The starting design is a nanobody that lies across the β-strands of a cupin type-2 domain-containing protein from Burkholderiales. All structures and outcomes described here are computed predictions, and none has been tested by experiment.

Target sequence: MDVLFTAPAIRLIAQGHGPSQCVPWHSHDNISDAFFCLSGRLRIATRAPDRIVLLDPGDSHTVPPGVAHFVSGEAGRPCEMLIVQGVGAYNYVAE

Starting nanobody: EVQLQASGGGLVQPGGSLRLSCAASGISVGTNVMSWYRQAPGKQREVVATITPVGVTLYQDSVEGRFTISRDMAKNTVYLQMNSLKPEDTAVYFCNAKRVLGRRANYWGQGTQVTVSS

Predicted complex (target, then binder):
């Protein structure tokens, strides 16, 4: 994870996943995560609502505050992404 | 070899405008995260504006609405249009490129001075 831009209400992160790497189930109370796929295929699973979103390069998806999510490369394959985290005080709620 | 050549700085009155340019070679402005940073006397260098490979632009709160980052892929150049300039915008402005695909890399250009005073 590489933080590329920080301002009071926003962070820009570059993140890569190798084979079988993931971000475990978690949520944020006050911030959103906007995911932008750069390479590979990104898999974002959510709870409440229960969904799986697949992103190809150039695709994006935003997870709102309070929504638990699990992030991986599709089929455990390598991927690269940008994440824009916006608004509110940052926290990380492990699920 | 990667080079980032920043230009367009100068002296301007409050309320005025300037356009900074960053001509890149050795990298593509379309596949790197391109940013403008600034450093005022006695302060740490801070990010001002960023444009990502996917075209998302981000701004520091103090410049949002006044500054616009853009790029010209054909000229391999990034711009910072600075409108409604204030004395607090006085700083040396630096162009930055970060490679985010494959091996990470971080490149800096030389700065260009922007001075806003009456």

Residues are numbered sequentially along each chain, not by an antibody scheme. In the binder's CDR2, T50 rests on target F5, T52 on target L12 and L82, V54 and V56 on target F36, and L58 on target F5, I10 and L12. Framework V47 also meets target F5, while V33 of CDR1 covers target L4 and L82. In CDR3, K98 lies against target L4, V100 against target A14 and L38, and L101 against target L38 and E80. Binder R104 forms salt bridges with target D2 and E80. Each variant makes its swaps in the best binder so far, the incumbent.

The first variant, V54K with A105G, is predicted to diminish binding sharply. Binder V54 lies on target F36, whereas A105 has no steady partner. A charge beside an aromatic, otherwise nonpolar contact may be costly, but the variant has no reliable pose in which to check this.

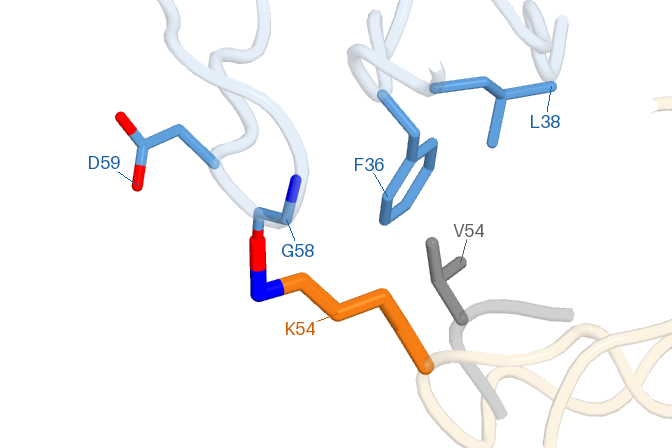
V54K near target F36, L38, G58 and D59, with the old side chain in gray, the new one in orange and target residues in blue. Here and below, any dashes link polar atoms that lie close in one sampled model; a bond that most other predictions lack is treated as absent in the text.

With T52Q and L101F, predicted binding is much weaker. Both swaps enlarge side chains already in contact, the first with target L12 and L82, the second with target L38 and E80. Crowding at either site could explain why no convincing complex emerges.

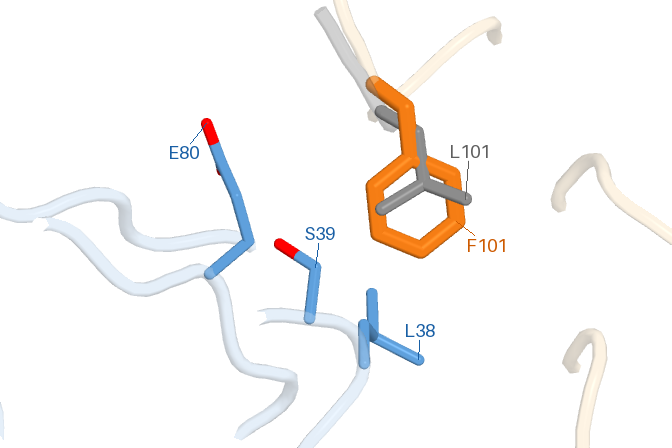
L101F beside target L38, S39 and E80.

Y59H with L101T is computed to be favorable, and this variant becomes the incumbent. Threonine keeps leucine's contacts with target L38 and E80, and histidine, like tyrosine, only grazes target F5. The differences lie elsewhere. Binder Q60 gains a hydrogen bond to the backbone of target T6, binder D61 meets target P8, and the backbone of binder G102 hydrogen-bonds to target E80. In exchange, binder T50, V100 and R104 lose their hold on target F5, L38 and E80, respectively. The nanobody seems to settle differently, though neither swap can be credited alone.

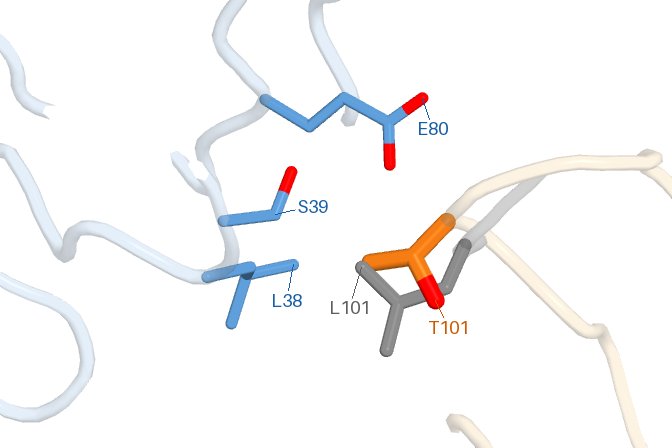
L101T beside target L38, S39 and E80.

Pairing T52W with V54Y is predicted to be severely damaging. Two aromatic rings replace small side chains that touch target L12, L82 and F36, and the binder's placement becomes uncertain. Tryptophan may well be too large for the space that threonine occupies.

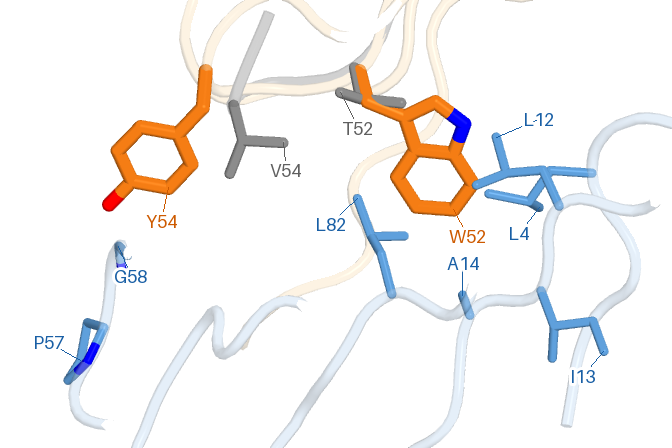
T52W and V54Y among target L4, L12, G58 and L82.

T101P with G102I is predicted to diminish binding. Proline keeps contact with target E80 but leaves target L38 for A14 and Q15. Isoleucine preserves the backbone hydrogen bond to target E80 and also leans on that residue, while binder V100 and R104 add packing against target L4 and D2, respectively. These contacts do not explain the decline. Two conformationally restricted residues in a row may strain the loop.

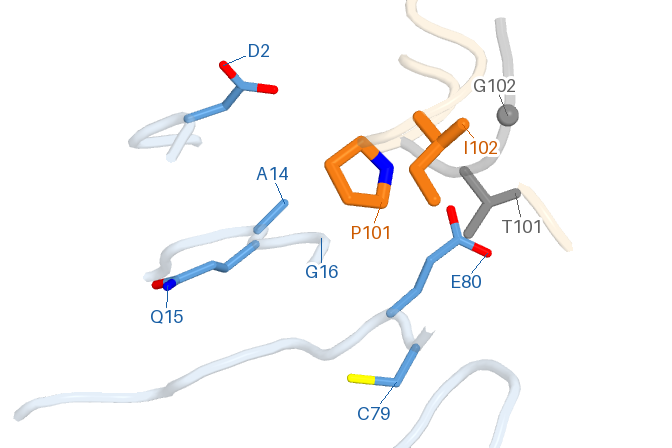
T101P and G102I near target A14, Q15, G16 and E80.

The combination of L58Q and R104A is computed to be highly unfavorable. It puts a polar amide where leucine covers target F5, I10 and L12, and removes the charge that pairs with target D2. Either loss could account for the lack of a dependable pose.

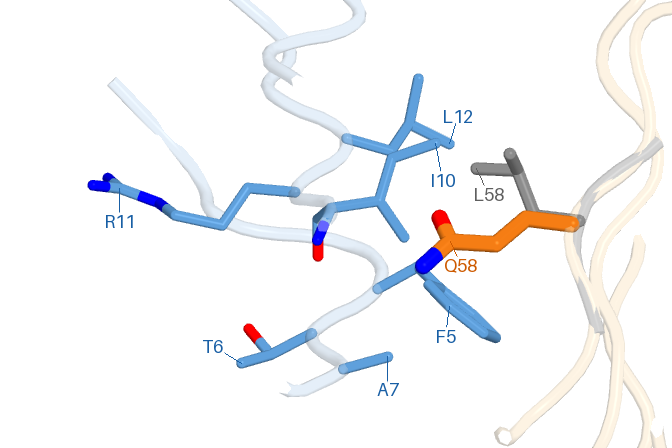
L58Q with target F5, I10 and L12.

When L58R is joined by V100L, predicted binding is far weaker. Arginine would bring a charge to the nonpolar patch of target F5, I10 and L12, and leucine would add bulk where valine meets target A14. The charge seems the greater mismatch, although the new contacts cannot be resolved.

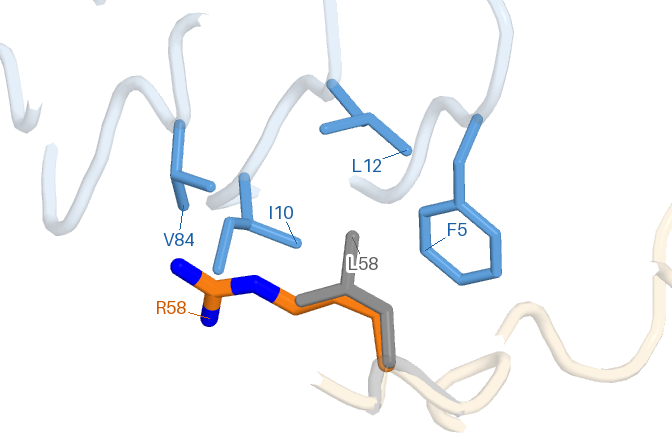
L58R with target F5, I10, L12 and V84.

V56P with T101D is predicted to be very damaging, leaving no clear docking arrangement. Proline constrains the backbone where valine rests on target F36. Aspartate replaces a threonine that touches target E80, so repulsion between two carboxylates is a second possible cause.

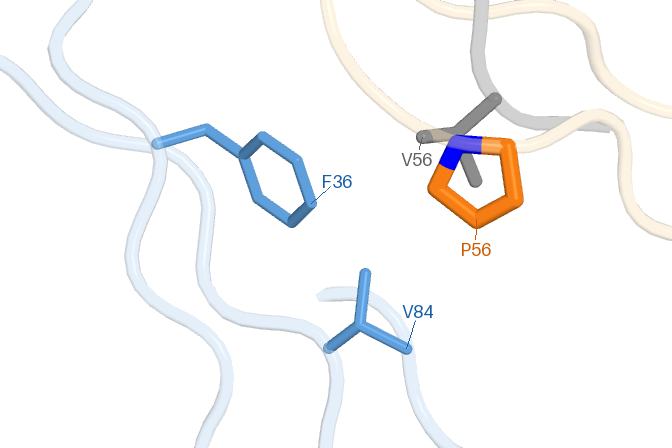
V56P beside target F36 and V84.

Together, T50N and T52R are predicted to diminish binding greatly. In the incumbent, T50 only brushes target L4, F5 and L12, while T52 sits against target L12 and L82. A long, charged arginine probably fits poorly against those leucines, but no trustworthy structure is available to confirm it.

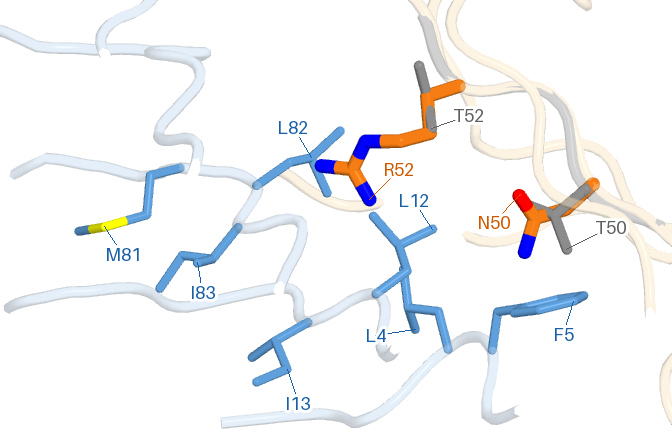
T52R and T50N among target L4, F5, L12 and L82.

The triple swap V54I, G102S and R104Y is computed to be strongly unfavorable, and its pose is unresolved. Isoleucine is a modest change beside target F36. Serine, however, may restrict the backbone that bonds to target E80, and tyrosine cannot reproduce arginine's salt bridge with target D2.

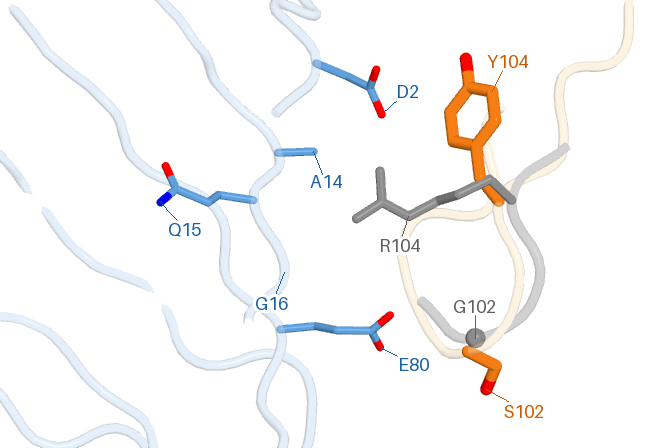
R104Y and G102S near target D2, A14, Q15 and E80.

For L58S, T101L and R104H, predicted binding is much weaker, with no settled placement. Leucine merely restores the starting residue beside target L38 and E80. Likelier costs are that serine leaves target F5, I10 and L12 poorly covered, and that a mostly neutral histidine is a poor partner for target D2.

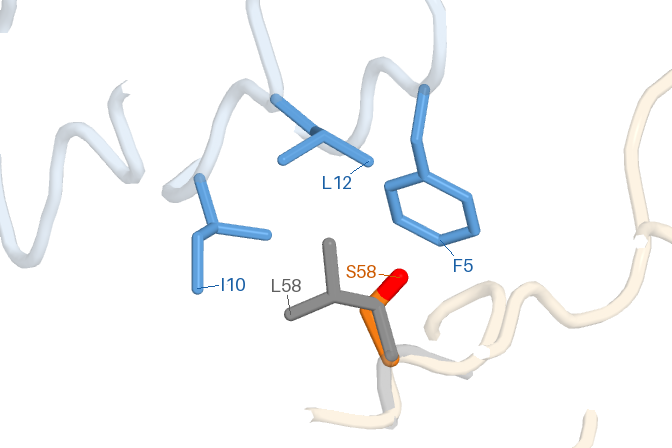
L58S with target F5, I10 and L12.

L58M with V100I is predicted to be severely damaging. Both swaps keep nonpolar side chains, one facing target F5, I10 and L12 and the other target A14, yet the complex is no longer well defined. This suggests that shape matters as well as hydrophobicity at one or both positions.

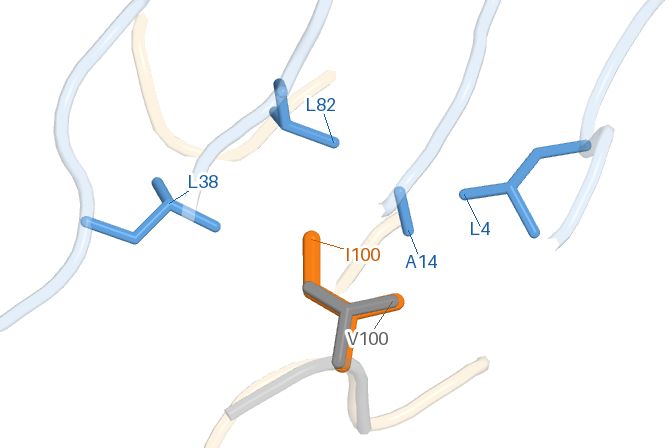
V100I among target L4, A14, L38 and L82.

P53L, H59I and K98M are together predicted to boost binding, and all three pass into the incumbent. Where proline hardly reaches target L82, leucine packs against both L38 and L82 of the target. Methionine keeps lysine's contact with target L4 without the charge, and isoleucine remains at the margin of target F5. Better nonpolar coverage is a plausible explanation, though the three contributions cannot be separated.

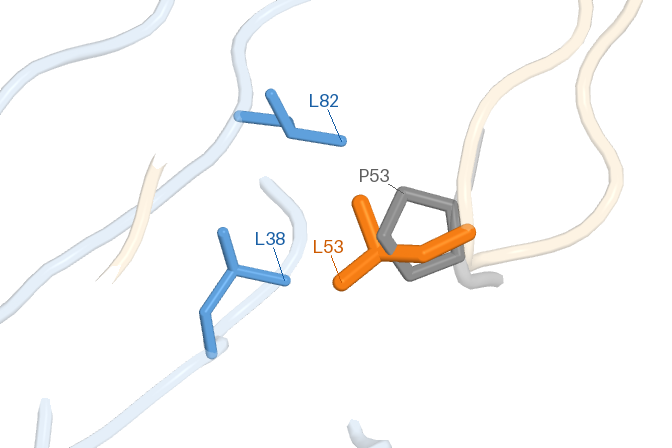
P53L beside target L38 and L82.

A variant carrying L58I, I59W and G102R is computed to be highly unfavorable and cannot be placed reliably. Isoleucine moves the branch point of the side chain on target F5, I10 and L12, and tryptophan adds bulk next door. Arginine takes glycine's flexibility from the backbone that bonds to target E80. Any of these could disturb the fit.

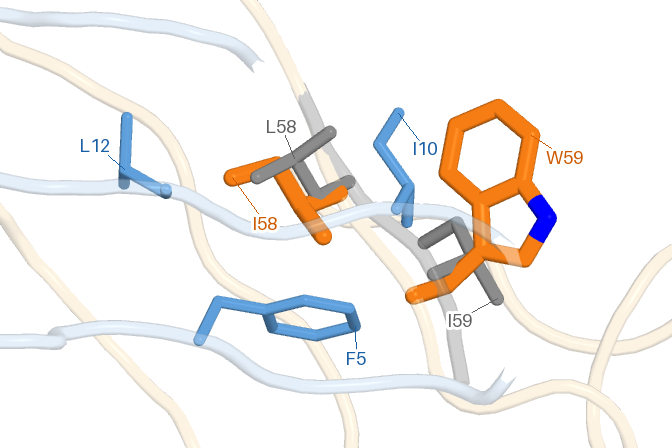
L58I and I59W with target F5, I10 and L12.

T52L with T101L is predicted to diminish binding steeply. The threonines touch target L12 and L82, and target L38 and E80, respectively. Leucine might seem suited to such largely nonpolar partners, so the loss of a defined pose may reflect a shortage of room.

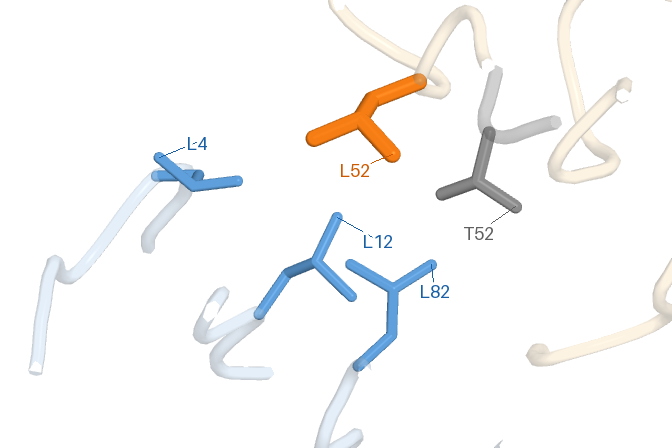
T52L among target L4, L12 and L82.

With T52A and I59W, predicted binding is again far weaker, and the docking is uncertain. Alanine may be too short to cover target L12 and L82 as threonine does. Tryptophan, which replaces a marginal contact with target F5, has now appeared in two poor variants and could equally be responsible.

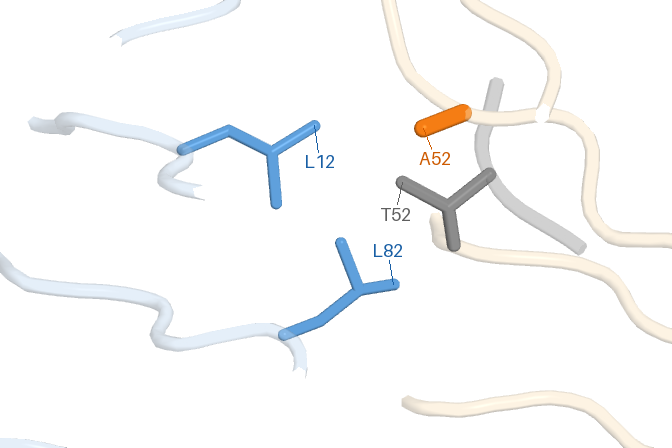
T52A beside target L12 and L82.

L53M alongside L58Q is predicted to be very damaging and yields no credible pose. Methionine replaces the branched side chain on target L38 and L82 with a more flexible one. Glutamine again offers a polar group to target F5, I10 and L12, which is probably the poorer match.

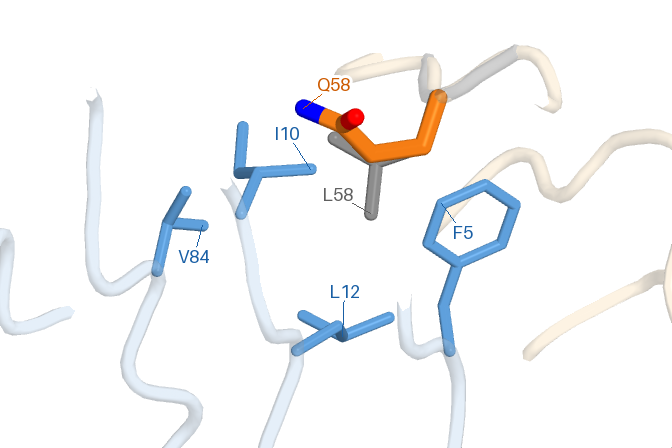
L58Q with target F5, I10, L12 and V84.

The set L53E, T101Q and R104M is computed to be strongly unfavorable. It brings a carboxylate to target L38 and L82, lengthens the side chain beside target E80, and removes the charged partner of target D2. Each is a plausible cost, and without a firm pose none can be singled out.

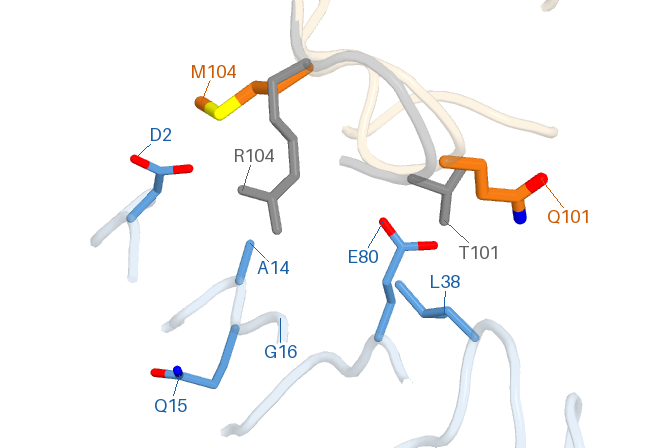
R104M and T101Q near target D2, A14, L38 and E80.

V54F with M98Y is predicted to be advantageous, and both swaps are kept. Valine touches only target F36, whereas phenylalanine also reaches target L38, G58 and L82. Tyrosine retains methionine's contact with target L4, extends to target A14 and D2, and hydrogen-bonds to the latter. Binder T50 regains target F5, and binder V100 shifts from target A14 to L38, while binder T101 and G102 let go of target E80. The wider coverage by the two rings appears to outweigh those losses.

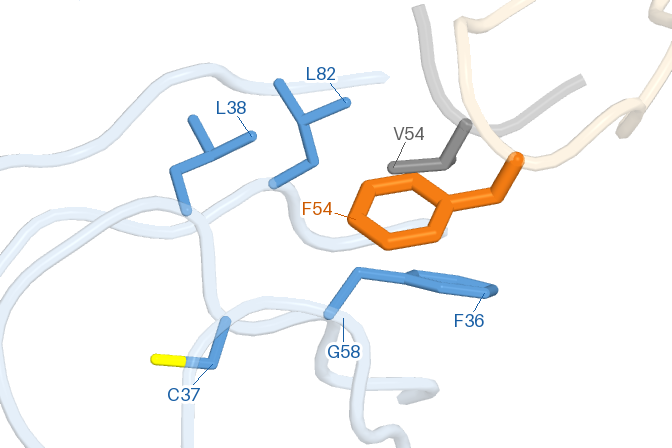
V54F among target F36, C37, L38, G58 and L82.

This last variant is the best overall. It differs from the start by P53L, V54F, Y59I, K98Y and L101T, and its predicted binding is far stronger, although the modelled interface is only moderately certain.

Final nanobody: EVQLQASGGGLVQPGGSLRLSCAASGISVGTNVMSWYRQAPGKQREVVATITLFGVTLIQDSVEGRFTISRDMAKNTVYLQMNSLKPEDTAVYFCNAYRVTGRRANYWGQGTQVTVSS

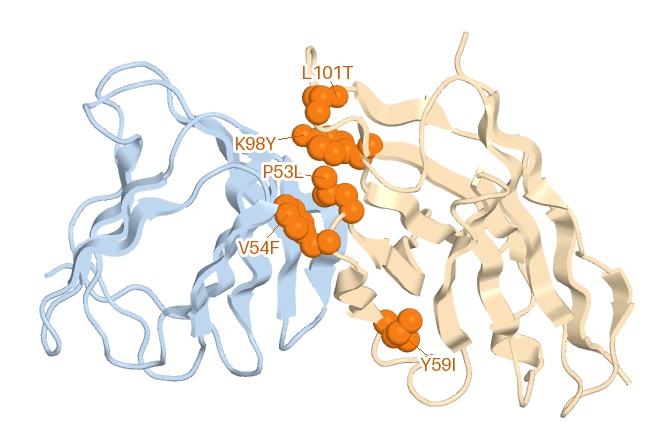
The final complex, with the target in pale blue, the binder in pale orange and the side chains that differ from the start as orange spheres.

The predictions favor a binder that covers this target's nonpolar strands with closely fitted, uncharged side chains. CDR2 carries much of the interface, with leucine at 53 on target L38, phenylalanine at 54 across target F36, L38 and L82, and valine at 56 on target F36. Binder T52 and L58 are best retained: every variant that alters either fares far worse, even with conservative swaps, though always in the company of other changes. Binder V33, V47, T50 and V100 complete the cover with small side chains.

Polar groups are favored where they find partners, as binder Y98 does at target D2 and binder Q60 at the backbone of target T6. In CDR3, the predictions support a small threonine at 101 and a flexible glycine at 102. Keeping binder R104 is prudent, since all variants lacking it fare badly, although it is not among the final design's main contacts. The changes to avoid are charges against the nonpolar patches, a change of size at binder position 52, an acid beside target E80, and prolines at binder positions 56 and 101. Added bulk is favored selectively, as leucine at binder position 53 and as phenylalanine at 54 together with tyrosine at 98.